# Design review: a minibinder against a Bacillaceae competence protein

The target is a competence protein from Bacillaceae.

Target sequence: MNIMKNYEISMNTMALVEEYHLEYNTIIYDVNGIYYTKQTVKSLLEEACIKRFSTYEGRLKPVRKLLDYVQKTPLLICPNQRICAFPITSPQKYGCPWILPYHVQSYEMKNGKLIVTFNNGIQLPLNCSLRIFKNQLERTANCLNYYQRMTATLF

Starting binder sequence: MDKDQAFALLVIQDAIGPENKEKFEKLLEAAEERPNSSGPIEELIAFAKEVGLEEQVKKVFKN

Backbone model:
């Protein structure tokens, strides 16, 4: 078991899955492999925002205001590097997985679970309906579209 | 501040760079606290000019 002490969310991060365990709190799906860490999903997300001189709530608030995505709001950590994540359930709920859609190649229902396949072939089974996952993908893509359009408008 | 303004300011904050972001956020907070006063907006625009983002900030506040 490969325990990471100080993981940082990056362009290589594909998913964060909270799972309570004696030796770790989070399973990290990364382009380079699957890692385990005692860092919580919330702390990983918050530190990713702080590293970029912002806050978790500060990244969510404009999305909520502009697009009325008040529940399960996508988090635009660093849109210019395509580091954006969406929660599967309510972020306040324990065990809420977060997916970084840039890395998602495909998804399908298998044996009552949603199987997400990332571009590198790694698979993640989720307790999620096809409809919810598709909706979160579409909402996050829409956030990126508006971010890019606003950039073009301003610059 | 309307819906478009909040998102536009997020984009500007990402472009302003780490060394200027804290001061920009403080000036923005002051402008939000006193929306009917021209002083805070004028300070924000002056700072934006110092860092090369005057035109972008003016577009948000329609200056």
């Amino acid at each position: 078991m490969n325990i990471m002490k100080n993981y940082e969310i990056s362009m290589n991060t594909m998913a964060l899955v909270e799972e309570y365990h004696l030796e770790y709190n989070t399973i990290i799906y990364d382009v380079n492999g699957i890692y385990y860490t005692k860092q919580t999903v919330k702390s990983l997300l918050e530190e990713a925002c702080i590293k970029r001189f912002s806050t978790y709530e500060g990244r969510l608030k404009p999305v909520r205001k502009l697009l009325d995505y008040v529940q399960k709001t996508p988090l635009l950590i660093c849109p210019n590097q395509r580091i954006c994540a969406f929660p599967i359930t309510s972020p306040q709920k324990y065990g809420c997985p977060w997916i970084l859609p840039y890395h998602v190649q495909s998804y399908e229902m298998k044996n009552g679970k949603l199987i997400v396949t990332f571009n590198n072939g790694i698979q993640l089974p989720l307790n999620c309906s096809l409809r919810i996952f598709k909706n979160q993908l579409e909402r996050t893509a829409n956030c990126l579209n508006y971010y890019q359009r606003m950039t073009a408008t301003l610059f | 501040m309307d819906k478009d303004q909040a998102f536009a300011l997020l984009v500007i904050q990402d472009a302003i760079g780490p060394e200027n972001k804290e001061k920009f956020e403080k000036l923005l907070e002051a402008a939000e606290e006193r929306p009917n006063s021209s002083g805070p907006i004028e300070e924000l625009i002056a700072f934006a000019k110092e860092v090369g983002l005057e035109e972008q900030v003016k577009k948000v506040f329609k200056n």

All structures and effects described here come from computation, so they are plausible predictions that no experiment has checked.

## 1. Q56F

Q56F is predicted to weaken binding greatly relative to the starting design. Q56, in the binder's helix 4, rests against the target's L154 and F155. A phenylalanine might seem a natural partner for these hydrophobic residues, but the mutant cannot be placed reliably on the target, so there are no new contacts to explain the loss. The rigid ring may fit this spot less well than a flexible side chain. The starting sequence remains the working design.

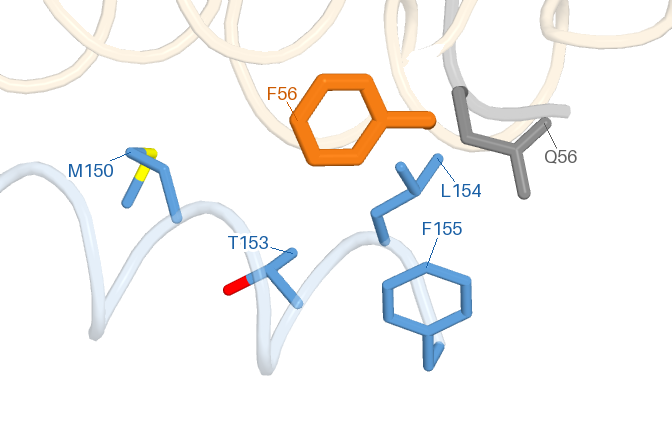
Q56F, with the old side chain in gray, the new one in orange, and target residues M150, T153, L154 and F155 in blue. Here and below, any dashes link polar atoms that lie close in one sampled model; the text goes by what most predictions agree on, which may be fewer bonds.

## 2. A8G

The prediction for A8G is weaker binding. In the binder's helix 1, the methyl group of A8 lies against the target's M150. Glycine removes that group and also makes a helix less stable. Either effect could contribute, but the mutant has no dependable bound structure from which to judge. A8 is kept.

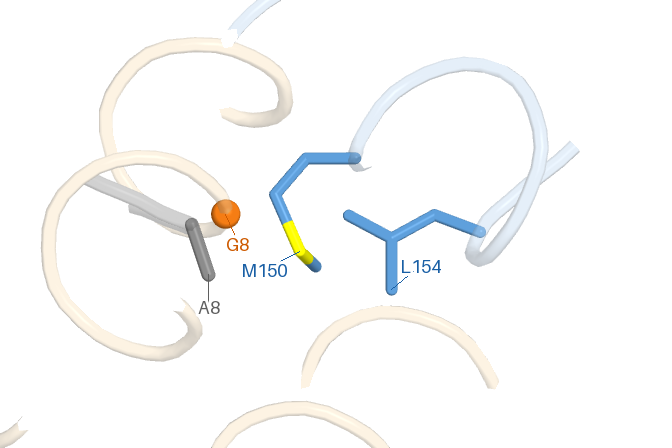
A8G beside target residues M150 and L154.

## 3. A8D

At the same position, A8D is predicted to weaken binding severely. Alanine offers the target's M150 a small nonpolar surface, whereas aspartate would bring a charge up to it, and aspartate is also a poor helix former. This reading rests on chemistry alone, because the mutant's position on the target is uncertain. The working design is unchanged.

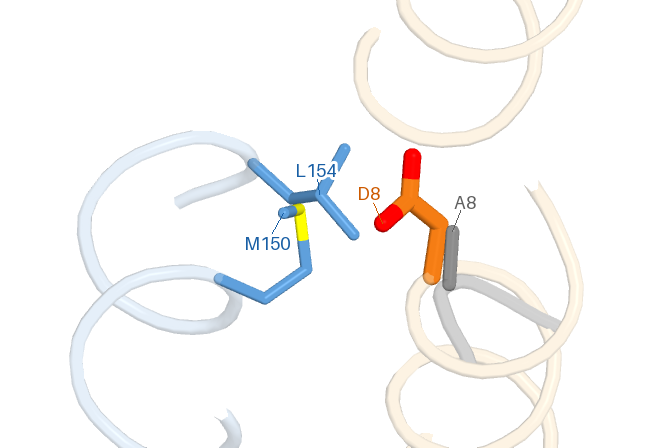
A8D with the target's M150 and L154.

## 4. Q13H

Q13H is predicted to strengthen binding. Q13, in binder helix 1, has no consistent partner on the target. The histidine forms a hydrogen bond to the backbone of the target's F53 and also lies against that residue. A ring that offers both a polar nitrogen and a flat face probably suits this loop, where an accessible backbone adjoins an aromatic side chain.

Elsewhere, binder K3 loses its contact with target L66, and binder K21 is no longer close to the like charge of target R59, which may also help. Q13H enters the working design.

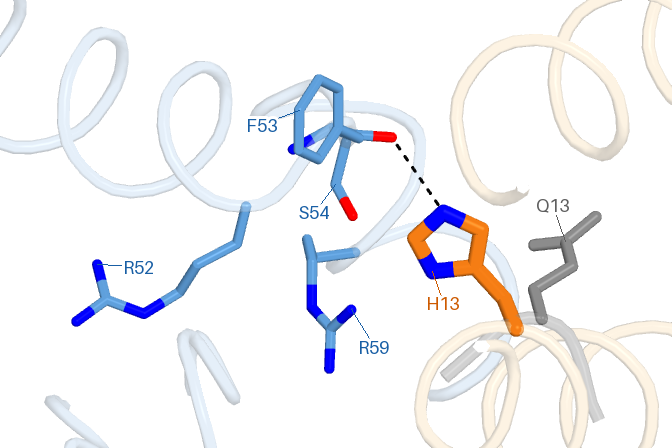
Q13H among target residues R52, F53, S54 and R59.

## 5. A8G

Made in the design carrying H13, A8G is predicted to weaken binding sharply. Where alanine sits against the target's M150, glycine only grazes M150 and L154. Other binder residues give up contacts too: F7 with target M150, H13 its packing against target F53, and K59 its hydrogen bond to the backbone of target L154.

Binder K3, L10 and V11 gain contacts with target L66, Y147 and F155 respectively, but these apparently do not compensate. The spread of changes suggests that the alanine methyl helps seat helix 1 as a whole. The mutation is dropped.

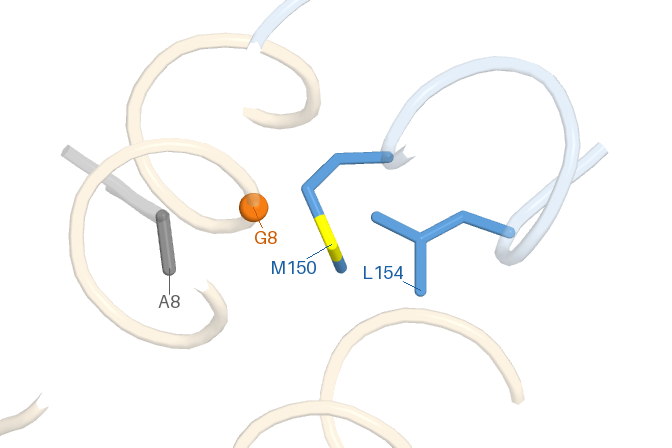
A8G next to M150 and L154 of the target.

## 6. L10Q

Binding is predicted to weaken with L10Q. L10, in binder helix 1, touches the target's R59 and P62, while glutamine keeps only R59. Binder F7 also loses target M150, although binder D4 gains a hydrogen bond to target Y146. A polar amide is probably a poorer match than leucine for the hydrocarbon ring of the proline. The working design retains L10.

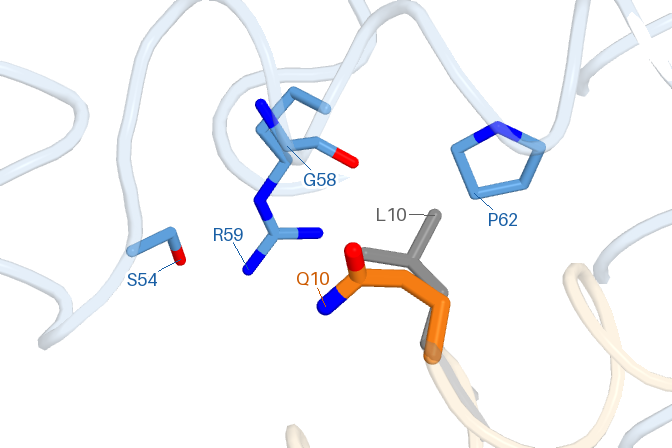
L10Q with target residues S54, G58, R59 and P62.

## 7. E22H

E22H leaves predicted binding essentially unchanged. In this comparison neither glutamate nor histidine at this site in binder helix 2 holds a lasting contact with the target, which may be why losing the charge matters so little. Binder K3 regains target L66 without evident benefit. The mutation is not carried forward.

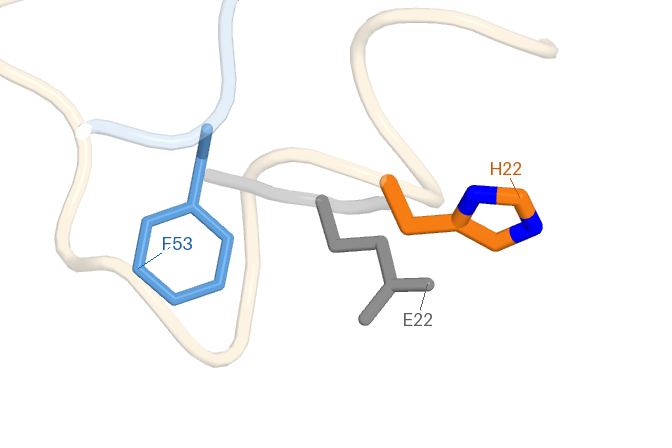
E22H and the target's F53.

## 8. D14V

D14V is predicted to weaken binding by a wide margin. D14, in binder helix 1, forms a salt bridge with the target's R59, and it both hydrogen bonds to and leans against the target's Y147. Valine can make neither polar interaction, and no trustworthy bound arrangement emerges for the mutant. The likely lesson is that the carboxylate anchors the binder by linking two target helices. D14 stays.

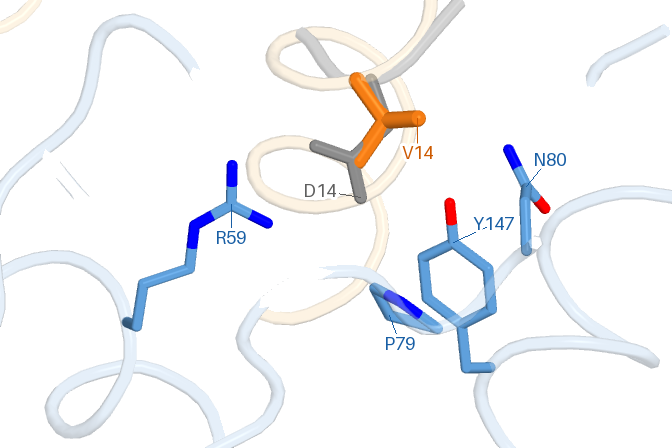
D14V among target residues R59, P79, N80 and Y147.

## 9. V11S

With V11S, binding is predicted to become much weaker. V11, in binder helix 1, nestles among the target's Y147, M150, T151 and L154. Serine is smaller and polar, so it would probably leave this largely hydrophobic pocket underfilled and place a hydroxyl where water is scarce. The mutant's own contacts are too uncertain to read. The working design keeps V11.

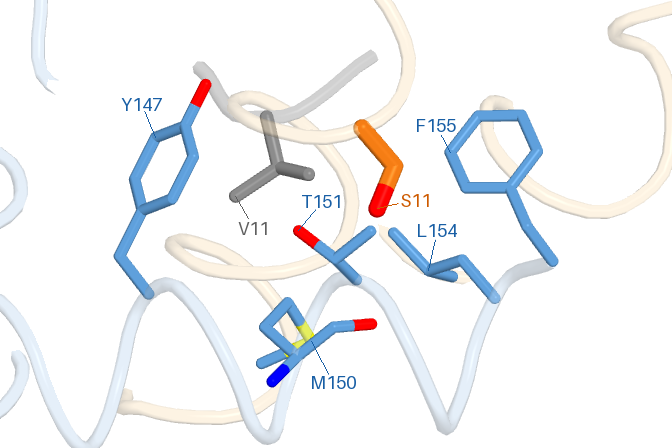
V11S, with the mutant laid onto the earlier design's pose, beside target residues Y147, M150, T151, L154 and F155.

## 10. L10M

The prediction for L10M is stronger binding. Methionine preserves the contacts that leucine makes with the target's R59 and P62, and it also reaches the target's Y147. Its long, unbranched side chain may adapt better to the space between these helices. Glutamine has similar reach but lowers predicted binding, so nonpolar character seems to matter along with shape. L10M joins Q13H in the working design.

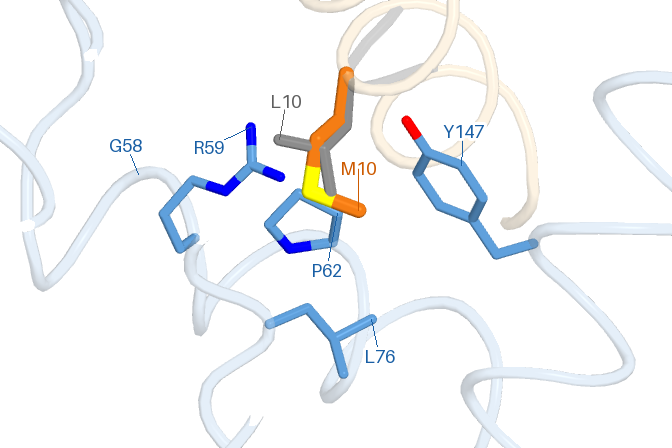
L10M with target residues G58, R59, P62, L76 and Y147.

## 11. K21A

K21A is predicted to strengthen binding. Both lysine and alanine at this position in binder helix 2 touch the target's F53, so the visible changes lie elsewhere. Binder H13 trades its hydrogen bond to the backbone of target F53 for bonds to the target's R52 backbone and S54. Binder K3 recovers target L66, while binder M10 loses target Y147.

Trimming the lysine may let H13 settle more favorably against the target, and alanine also supports a helix well. Relief of charge repulsion is a less certain explanation, since the close approach to target R59 has already disappeared with Q13H. The working design now carries L10M/Q13H/K21A.

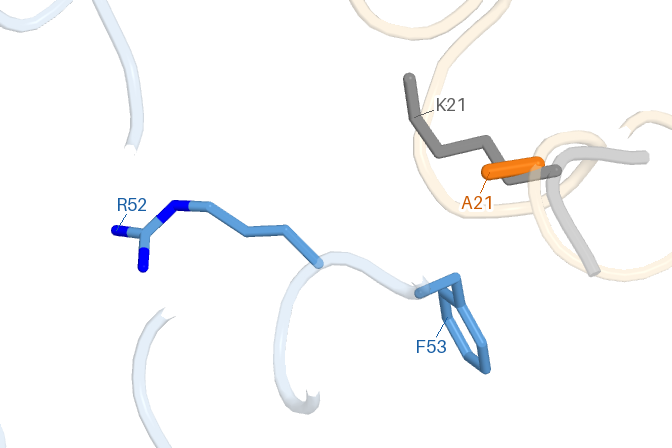
K21A beside the target's R52 and F53.

## 12. A8G

In the L10M/Q13H/K21A background, A8G is predicted to weaken binding. The contact between alanine and the target's M150 gives way to a faint brush with M150 and L154. Binder M10 picks up target Y147 and binder V60 picks up target L154, but the net effect is still unfavorable. Glycine loses in three different backgrounds, which points to a lasting need for the methyl group, the helix stability it brings, or both. A8 is retained.

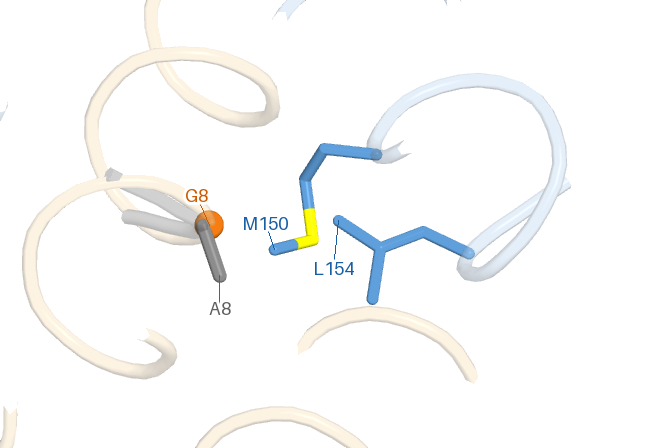
A8G shown with target residues M150 and L154.

## 13. A6S

Predicted binding holds about steady with A6S. A6, early in binder helix 1, lies against the target's P62, and serine does the same without altering other contacts. The site appears to accept a small side chain with or without a hydroxyl. The working design keeps alanine.

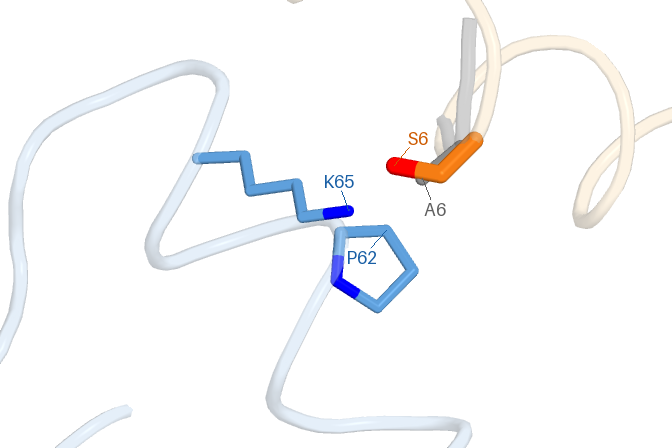
A6S near the target's P62 and K65.

## 14. A15F

A15F makes no appreciable difference to predicted binding. A15, in binder helix 1, meets the target's F155, and phenylalanine extends the contact to target T151. Binder H13 moves its backbone hydrogen bond from target R52 to F53 and presses against S54, and binder K3 reaches target K65.

Against these gains, binder D4 and A6 lose target M150 and P62 respectively. There seems to be room for the ring, but it redistributes contacts with no net benefit. It is not adopted.

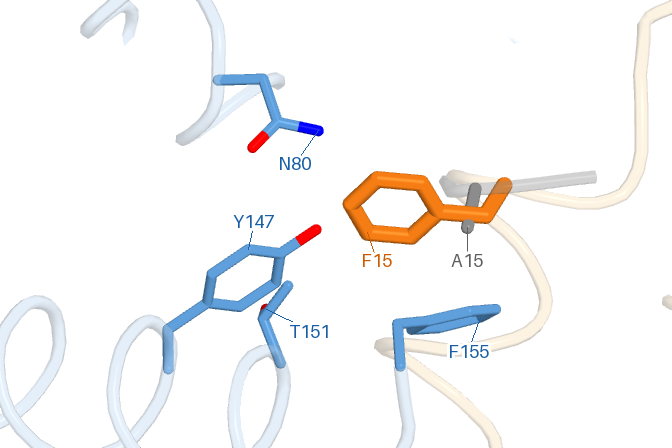
A15F among target residues N80, Y147, T151 and F155.

## 15. D4E

D4E is predicted to be roughly neutral for binding. D4, near the start of binder helix 1, rests on the target's M150, whereas the longer glutamate only skims M150 and L66. Binder K3 and H13 rearrange as they do with A15F, while binder A6 loses target P62 and binder F7 loses target V63. With the charge conserved, the exact fit at position 4 appears to count for little. D4 remains.

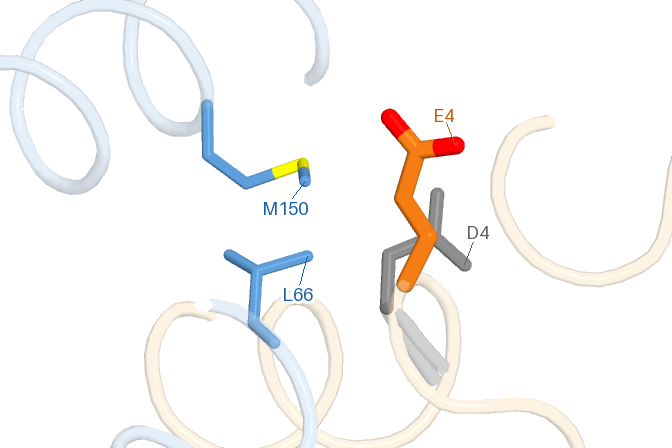
D4E with L66 and M150 of the target.

## 16. Q56F

Applied to the current working design, Q56F is predicted to weaken binding. Glutamine touches both L154 and F155 of the target, but phenylalanine keeps only L154. Binder H13 loses its hydrogen bonds to the target's R52 backbone and S54, bonding to the F53 backbone instead, and binder K3 leaves target L66.

New contacts from binder A8 to target L154 and from binder I16 to target F155 do not make up the difference. The bulky ring may shift the binder enough to disturb the far side of the interface. Q56 is kept.

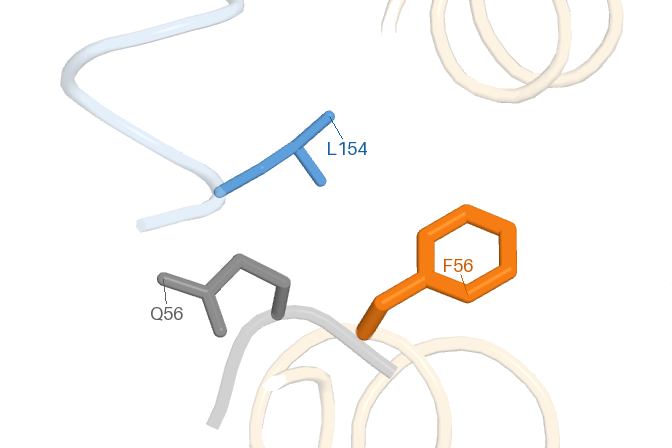
Q56F, with the old binder laid onto the new pose, beside target residue L154.

## 17. A15S

A15S leaves predicted binding much as it is. Serine maintains the contact that alanine makes with the target's F155, and nothing else changes at the interface. Since alanine, serine and phenylalanine all fare alike, binder position 15 appears tolerant of both size and modest polarity. The working design stays with A15.

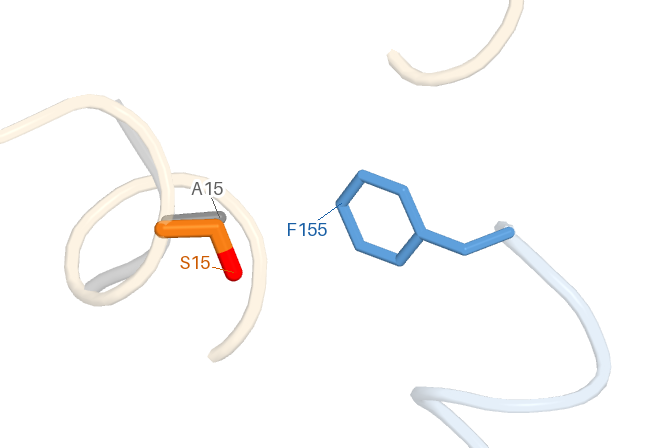
A15S next to the target's F155.

## 18. Q56E

With Q56E, binding is predicted to stay about the same. Glutamate keeps the contact with the target's F155 and gives up the one with L154, the reverse of phenylalanine. This suggests that a flexible, polar side chain of glutamine's shape, or the contact with target F155, matters more here than neutrality. The mutation is not taken up.

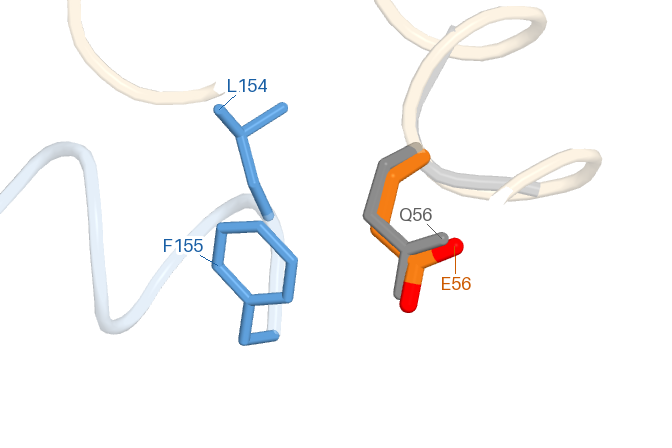
Q56E with target residues L154 and F155.

## The final design

The best design is L10M/Q13H/K21A. It is predicted to bind much more strongly than the starting design, and its interface is modelled with confidence.

Final binder sequence: MDKDQAFALMVIHDAIGPENAEKFEKLLEAAEERPNSSGPIEELIAFAKEVGLEEQVKKVFKN

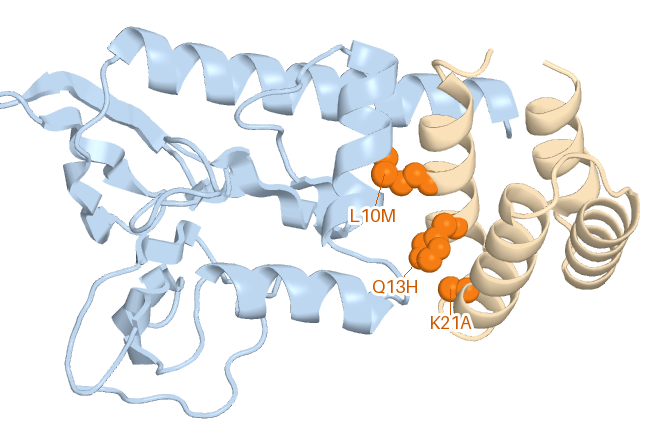
The whole final complex, with the target in pale blue, the binder in pale orange and the side chains changed by L10M/Q13H/K21A as orange spheres.

## What this target wants from a binder

The predictions favor a helix that lays nonpolar side chains across two target helices, one bearing R59 to L66 and the other Y146 to L154. Binder F7 spans both, although no mutant tests it. The binder does best with valine at 11 in the hydrophobic pocket and alanine at 8 against target M150. At binder position 10, methionine is preferred to leucine, and leucine to glutamine.

Polar contacts flank this core. The predictions favor aspartate at binder position 14, paired with target R59 and Y147, and histidine at 13, hydrogen bonding to the target's R52 to S54 stretch. Next to target F53, a small alanine at binder position 21 is better than lysine. At the other edge, binder position 56 suits glutamine or glutamate against target F155.

The binder substitutions to avoid, all predicted to weaken binding, are glycine or aspartate at 8, glutamine at 10, serine at 11, valine at 14 and phenylalanine at 56. Binder positions 4, 6, 15 and 22 accept the mutations tried without predicted gain or loss, which makes them the likeliest places to adjust the sequence for other purposes.